# Mutating a minibinder against a heptose adenylyltransferase

A leucine on a helix, with a lysine next to it and arginines nearby, marked the site on the target, bacterial D-glycero-beta-D-manno-heptose 1-phosphate adenylyltransferase. The starting design was a helical minibinder of 94 residues. All structures and binding effects here came from computation, not experiment.

Target sequence: MAHSVSVPRRSPLNLYTLETLVAAINAAPQDWRPLVLTNGCFDLIHAGHVRYLRAARALGKRLVVGLNSDRSVAALKPKRPIIPEQQRAEVLASLRSVDAVVLFSDRTATTLIEVLQPEIYVKGGDYQLETLPEAAAVQRYGGRIEFIQVEVPSSTTAIVQRILELHGEESPSAWSPQNQP

Starting binder: NKEEEYREKLKEFLEELKEEGKINEEDIEFLLEKLPDYDTEDIVILINYDEEIRDKFYKMLKVLIKNPDNEDVEDEFYFNLGYMMDKIEEKEKQ

The two are predicted to dock like this:
Amino acid sequence: MAHSVSVPRRSPLNLYTLETLVAAINAAPQDWRPLVLTNGCFDLIHAGHVRYLRAARALGKRLVVGLNSDRSVAALKPKRPIIPEQQRAEVLASLRSVDAVVLFSDRTATTLIEVLQPEIYVKGGDYQLETLPEAAAVQRYGGRIEFIQVEVPSSTTAIVQRILELHGEESPSAWSPQNQP
Amino acid sequence: NKEEEYREKLKEFLEELKEEGKINEEDIEFLLEKLPDYDTEDIVILINYDEEIRDKFYKMLKVLIKNPDNEDVEDEFYFNLGYMMDKIEEKEKQ
Repeated sequence: MAHSVSVPRRSPLNLYTLETLVAAINAAPQDWRPLVLTNGCFDLIHAGHVRYLRAARALGKRLVVGLNSDRSVAALKPKRPIIPEQQRAEVLASLRSVDAVVLFSDRTATTLIEVLQPEIYVKGGDYQLETLPEAAAVQRYGGRIEFIQVEVPSSTTAIVQRILELHGEESPSAWSPQNQP
Repeated sequence: NKEEEYREKLKEFLEELKEEGKINEEDIEFLLEKLPDYDTEDIVILINYDEEIRDKFYKMLKVLIKNPDNEDVEDEFYFNLGYMMDKIEEKEKQ
């Protein structure tokens, strides 16, 4: 063997640390601003997520998604996330509407907002401004908050329930349980 | 038992909101089903801490009511609950 070719492992496009994202934005702000930021768990991605992210992306030049870490999600729901953070980040970073993904572990997106200063911060659902911890951070630099609602409601819980309904009872007639003592 | 006591204090708070005209009986039923038992102690701490915290928690409940089947809104509610508990802990440590 006269020569072996090593194929470099490609990092997922659009996956950043906060530091590398700040550097990228500062190097070419005209390519990023007006900047849109949203955050969430994005565990089992479904059409509702895709529609939401597309609508968010349309509000500005580029969309950054703050992705909640495995640790912060597990603190909410002991059996979540189903998909580990690196894989959730890779899936999100591959969506056409998502220009950057940054992992974070805080309970709120306040630090991301303070550092990135998005022109538009987006939440999914019908919120009141005074209920968002992030609202004060956005308002300090004159940013705008937008709320998006999508028509196709879906959830990780609903998907899991459907899977269990279809596949949760292998041979149920052979294994009918009796009442517990 | 402590779990039942915390749930009763939550119910009392929701009934107070109803008497003030802020929520209705259907809202109480929805909220009691949506809020899991294991978070009831934290909720009781929040509603009894001070008026500012109590009012903010009420406004968070309104968001749940306005978005009854939205799991992302539920996740944000619990992130915000944890955030408020962290702030209370910071005040107590000063």

Binder helix 5 supplied most of the initial interface. Its D75, Y78 and F79 gathered around that leucine, target L76, while its acidic side chains paired with target K77, R107 and K123. Binder helix 4 lay along the target loop containing Y127. Each candidate was made from the best design so far, called the baseline, and all mutations were in the binder.

## V63T

The binder carrying V63T was predicted to outperform the baseline in binding the target. On helix 4, valine had rested against target Y127 and T131, whereas threonine, similar in size but polar, kept only Y127.

Elsewhere, binder N70 gained a hydrogen bond to the target G124 backbone, binder E76 met target L132, and binder E71 traded its salt bridge with target K77 for a hydrogen bond to target H46. The benefit may therefore have been indirect. V63T was carried forward.

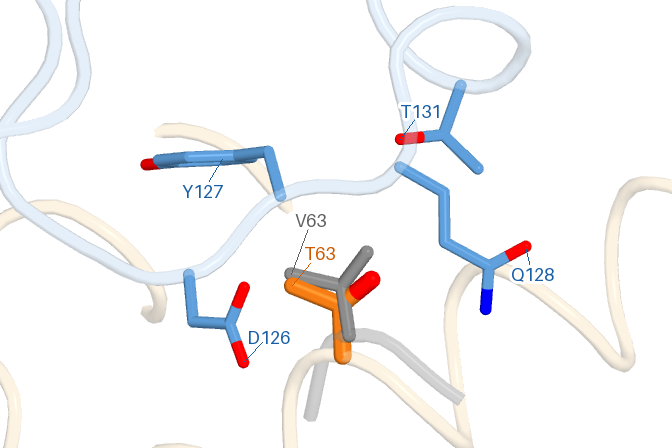
V63T with target D126, Y127, Q128 and T131, showing the old side chain in gray, the new one in orange and target residues in blue. Only one of the repeated predictions is pictured each time, with dashes for its possible hydrogen bonds; the description keeps to bonds found in a majority of the models.

## D86E

Benchmarked against the baseline, the D86E candidate ranked lower for predicted binding. Either acid on helix 5 lay against target R107 and formed a salt bridge with it, so the local contacts did not explain the drop. Farther away, binder E71 shifted its hydrogen bonding from target H46 to T157. The binder kept D86.

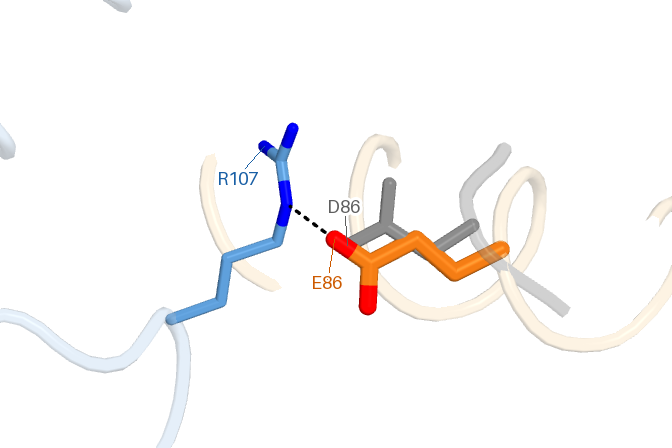
D86E beside target R107.

## K9E, K56L and E76D

With K9E, K56L and E76D, modelled engagement with the target likely intensified. Position 9, on helix 1, made no lasting contact either way. On helix 4, a lysine that had grazed target E130 became a leucine resting on target T131.

On helix 5, the shorter D76 kept the salt bridge to target K123, replaced packing against target K123, Y127 and L132 with a hydrogen bond to Y127, and no longer sat close to target E134. New packing or reduced charge repulsion may have helped, but neither was isolated. All three mutations entered the baseline.

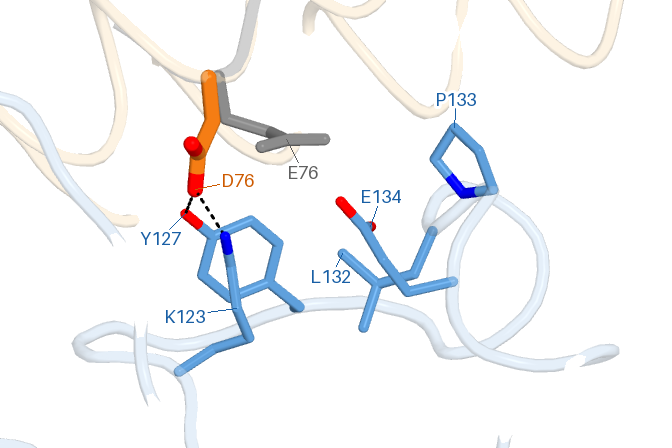
E76D among target K123, Y127, L132, P133 and E134.

## E71D and N80P

Carrying E71D and N80P, the binder was predicted to fall far short of the baseline. On helix 5, E71 had formed salt bridges with target K77 and R80 and hydrogen bonds with target T156 and T157, while N80 had leaned on target P133.

The candidate could not be placed reliably on the target, leaving its contacts unknown. Aspartate has less reach than glutamate and proline disrupts helices, so either could have been responsible. Both were dropped.

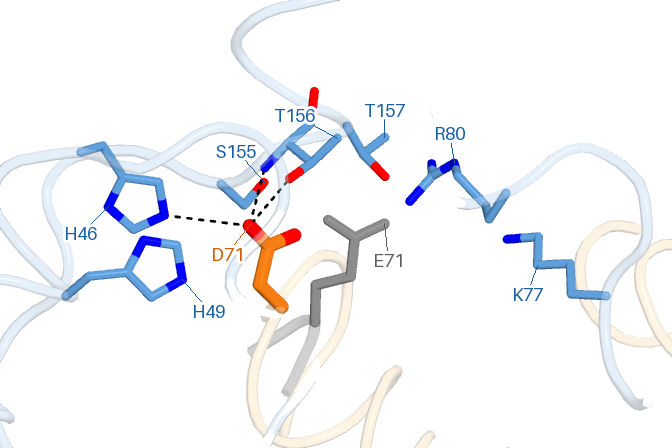
E71D with target K77, R80, T156 and T157 among the surrounding residues.

## K62L and N80L

The K62L and N80L candidate ranked about level with the baseline for computed binding. On helix 4, L62 settled against target Q128, which lysine had only brushed, while the side chain at binder position 80 moved from target P133 to L132. Losses elsewhere, including binder L56 against target T131 and the bridge from binder E71 to target K77, may have offset the new contacts. Neither mutation was kept.

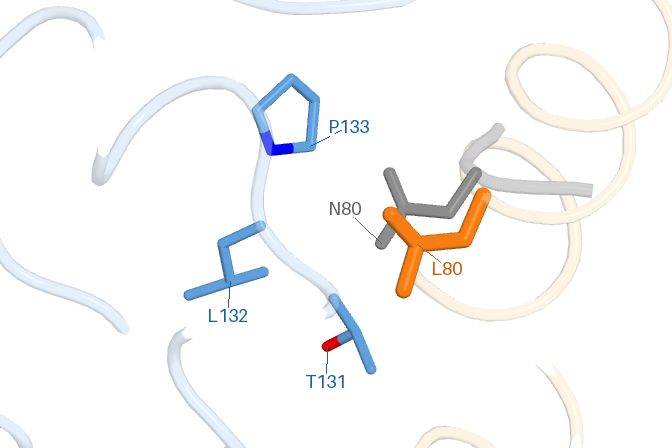
N80L near target T131, L132 and P133.

## D39H and G82M

Engagement was expected to strengthen with D39H and G82M. On helix 3, aspartate had lacked a stable partner, but histidine hydrogen-bonded to the backbone of target L76. On helix 5, glycine had scarcely reached target R107, whereas methionine lay across target A75, L76 and R107.

A flexible, nonpolar side chain plausibly filled vacant space there, although the histidine could also have contributed. Both mutations were carried forward, despite the loss of the hydrogen bond from binder D76 to target Y127.

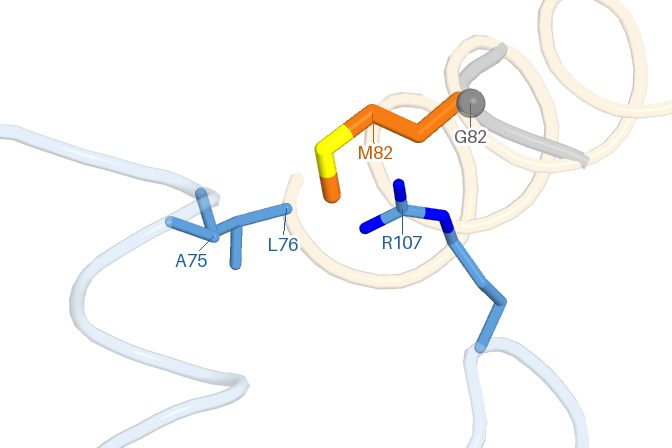
G82M beside target A75, L76 and R107.

## Y38E, E71D and D86E

The binder with Y38E, E71D and D86E underperformed the baseline by a wide margin in predicted binding. On helix 3, glutamate retained little of the tyrosine's packing against target P78. Binder D71 still hydrogen-bonded to target T156 but lost target T157 and the salt bridges to K77 and R80, suggesting that it was too short to span these partners.

Binder E86 kept its pairing with target R107, though this mutation had already been unfavorable alone. The damage may have been shared, and the baseline stood.

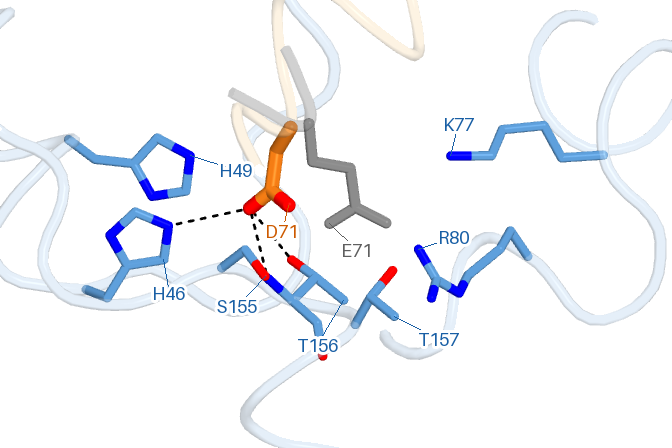
E71D amid target H46, H49, K77, R80, S155, T156 and T157.

## Y38W, M82D and D86E

Set against the baseline, the Y38W, M82D and D86E candidate ranked lower for modelled binding. Binder W38 stayed on target P78 and added a hydrogen bond to the target L76 backbone. Binder D82 lost target A75 but formed a salt bridge with target R107, which also remained paired with binder position 86.

Placing a charge beside target L76 may have cost more than the new bridge returned, although D86E could itself account for the decline. None was retained.

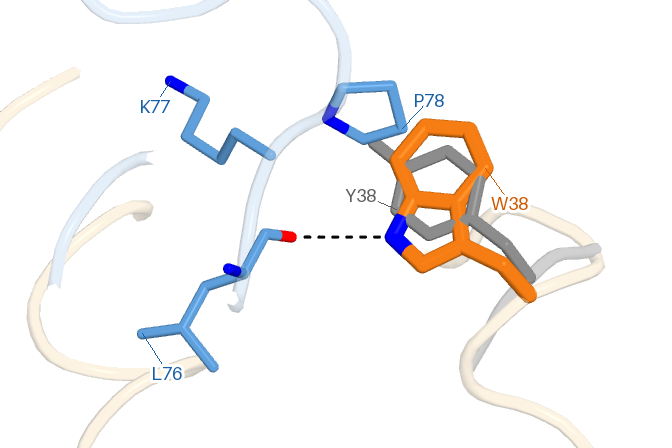
Y38W near target L76, K77 and P78.

## V73A and E74S

With V73A and E74S on helix 5, computed engagement likely faded. Valine had fitted against target Y127, which the smaller alanine hardly reached. Serine gave up the glutamate's faint contact with target K77.

Less cover for the aromatic ring, or less negative charge near the lysine, could explain the result, even though binder D76 regained its hydrogen bond to target Y127. The baseline was unchanged.

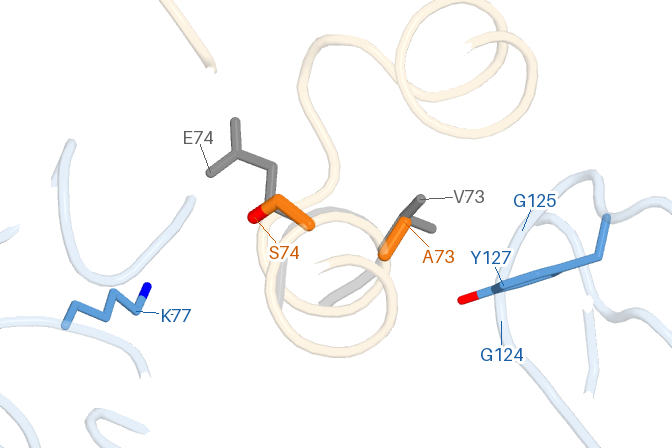
V73A and E74S with target K77, G124, G125 and Y127.

## Y78L and M84Y

The binder bearing Y78L and M84Y was predicted to roughly match the baseline. On helix 5, leucine preserved the tyrosine's contact with target L76 and also reached K77. Binder M84 had made no persistent contact, whereas Y84 met target P133 and hydrogen-bonded to the target T131 backbone. These additions brought no evident advantage and were not kept.

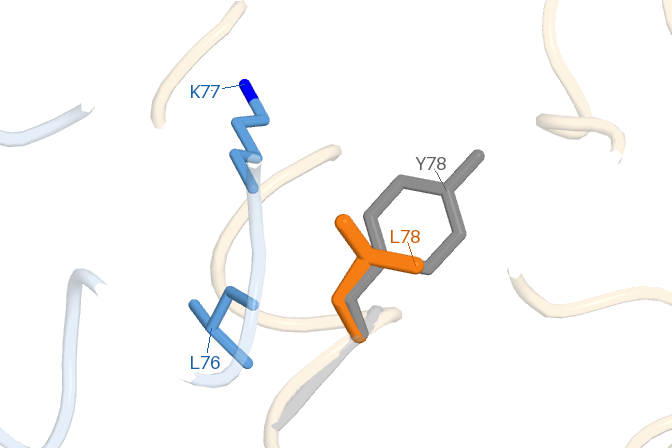
Y78L beside target L76 and K77.

## H39A and Y78W

Compared with the baseline, the H39A and Y78W candidate placed lower for predicted binding. Alanine removed the histidine's hydrogen bond to the target L76 backbone, while tryptophan rested on L76 as tyrosine had. The missing bond offered the simplest explanation, but a penalty from the bulkier ring could not be excluded. Both mutations were discarded.

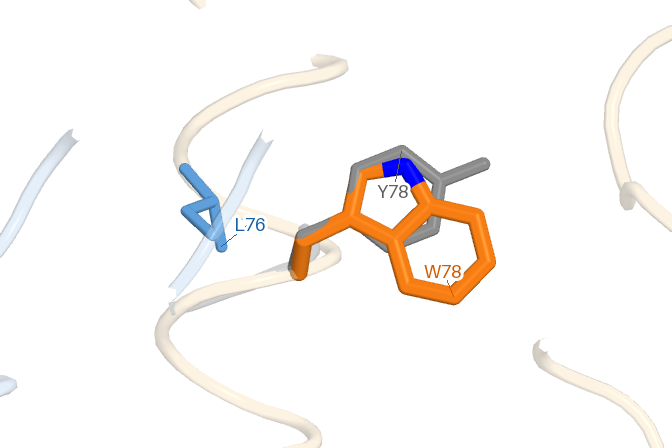
Y78W next to target L76.

## N67Q, E71L and N80M

Engagement was predicted to weaken sharply with N67Q, E71L and N80M. In the loop before helix 5, binder N67 had nestled against target G125 and D126, hydrogen-bonding to the latter's backbone. Binder N80 had touched target P133.

No dependable bound arrangement emerged, so new contacts could not be read. Leucine cannot reproduce the salt bridges and side-chain hydrogen bonds of binder E71, making it a plausible contributor. The baseline was kept.

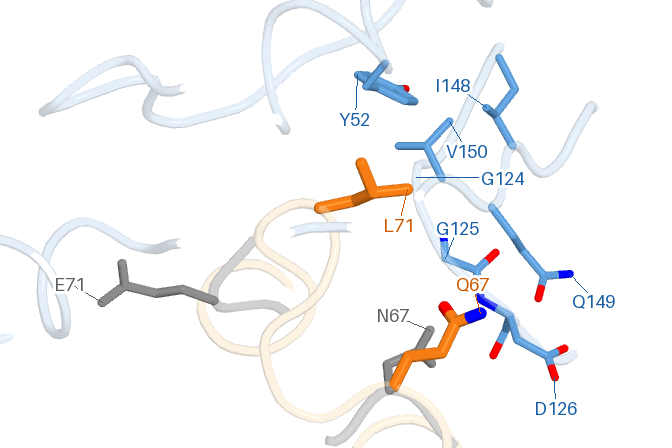
E71L and N67Q overlaid on the earlier design's pose, with target Y52, G124 to D126 and I148 to V150.

## K59F, E71I and F79L

With K59F, E71I and F79L, the binder was expected to underperform the baseline. On helix 4, F59 kept target Q128 but lost the lysine's salt bridge to target E130. Binder I71 merely rested on target T156, without any of the glutamate's polar bonds.

On helix 5, F79 had contacted target C41, N68, S72, L76 and R107, of which leucine reached only L76. Lost charge pairing and a less well filled pocket probably both mattered. None of the mutations advanced.

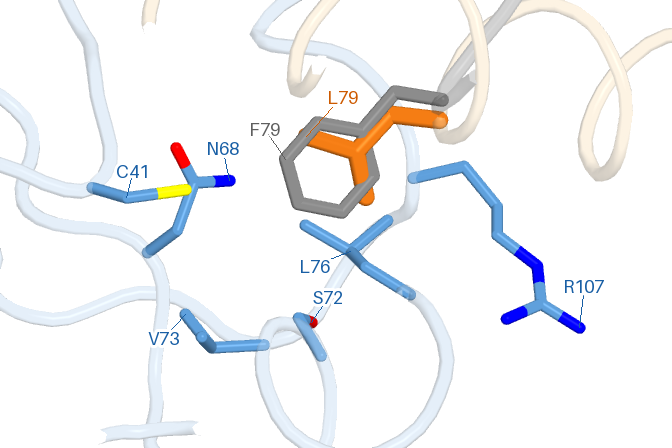
F79L among target C41, N68, S72, V73, L76 and R107.

## Y78L

On its own, Y78L ranked about equally with the baseline for computed binding. Leucine again held target L76 and added K77, while binder D72 lost a hydrogen bond to target H49. Nonpolar contact apparently sufficed here without an aromatic ring. The baseline retained Y78.

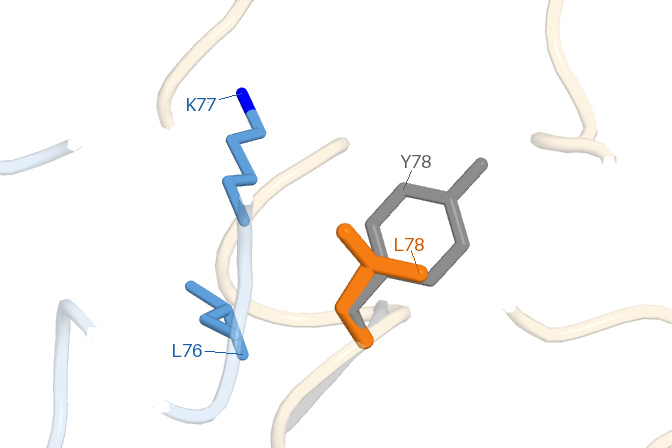
Y78L with target L76 and K77.

## E33K and Y78L

Modelled engagement likely remained steady with E33K and Y78L. Position 33, on helix 2, had no regular target partner with either charge, and the contact changes repeated those of Y78L alone. The charge reversal thus appeared neutral, and neither mutation was adopted.

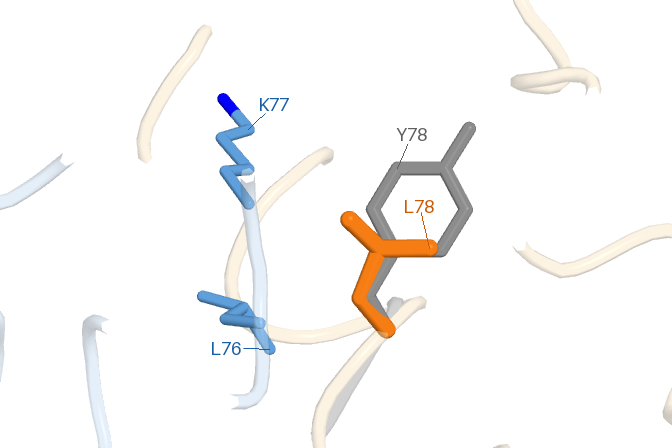
Y78L alongside target L76 and K77.

## I45K

The binder carrying I45K was predicted to bind about as well as the baseline. Neither side chain at this helix 3 position made sustained contact with the target, which probably explained why adding a charge mattered so little. The binder kept I45.

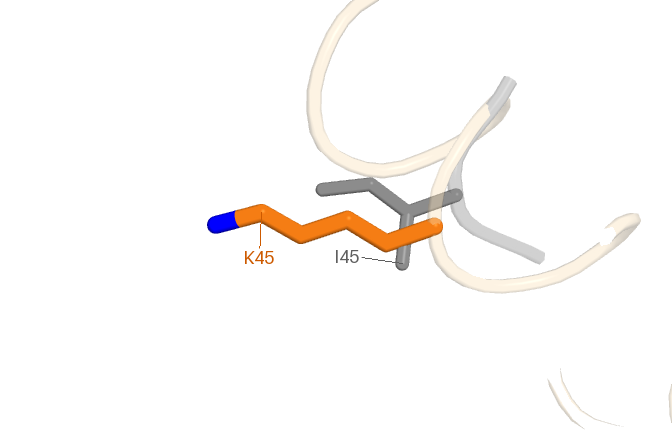
I45K, with no target residue near enough to draw.

## The final design: K9E, D39H, K56L, V63T, E76D and G82M

The best design was the baseline established when D39H and G82M were added. It ranked far above the start for predicted binding, and its interface was modelled with confidence.

Final binder: NKEEEYREELKEFLEELKEEGKINEEDIEFLLEKLPDYHTEDIVILINYDEEIRDLFYKMLKTLIKNPDNEDVEDDFYFNLMYMMDKIEEKEKQ

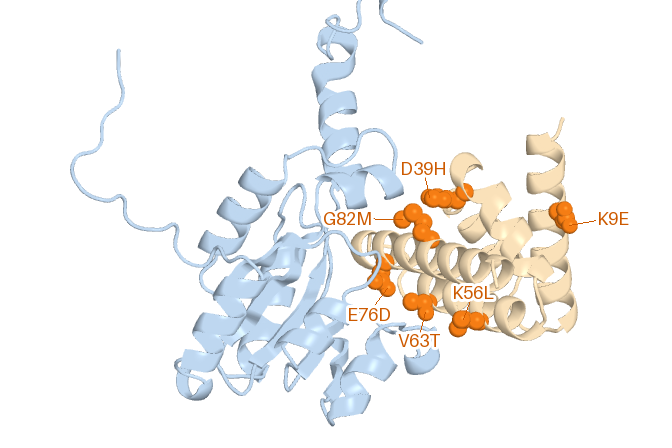
The final complex, with the target in pale blue, the binder in pale orange and side chains that differ from the start as orange spheres.

## What this target wanted from a binder

The predictions favored a helix combining well-placed acids with a nonpolar patch. Binder E71 linked target K77, R80, T156 and T157, and every candidate replacing it did worse, though always alongside other mutations. Binder D75, D76 and D86 paired with target K77, K123 and R107, respectively. In the final model, binder D76 lay near target E134, so some repulsion may have remained.

Around target L76, the favored binder residues were a large aromatic at 79, methionine at 82, tyrosine or leucine at 78, and a hydrogen-bonding histidine at 39, with binder Y38 covering target P78. Along the target loop from G125 to T131, the best model used binder L56, K59, T63, N67 and V73. Of the retained mutations, only V63T was tested alone.

The predictions argued against lengthening binder D86. Less directly, they argued against shortening E71 or making it nonpolar, shrinking V73, F79 or H39, putting acids at 38 or 82, and placing proline within helix 5. Charge changes at binder positions 33 and 45, outside the interface, offered no predicted gain.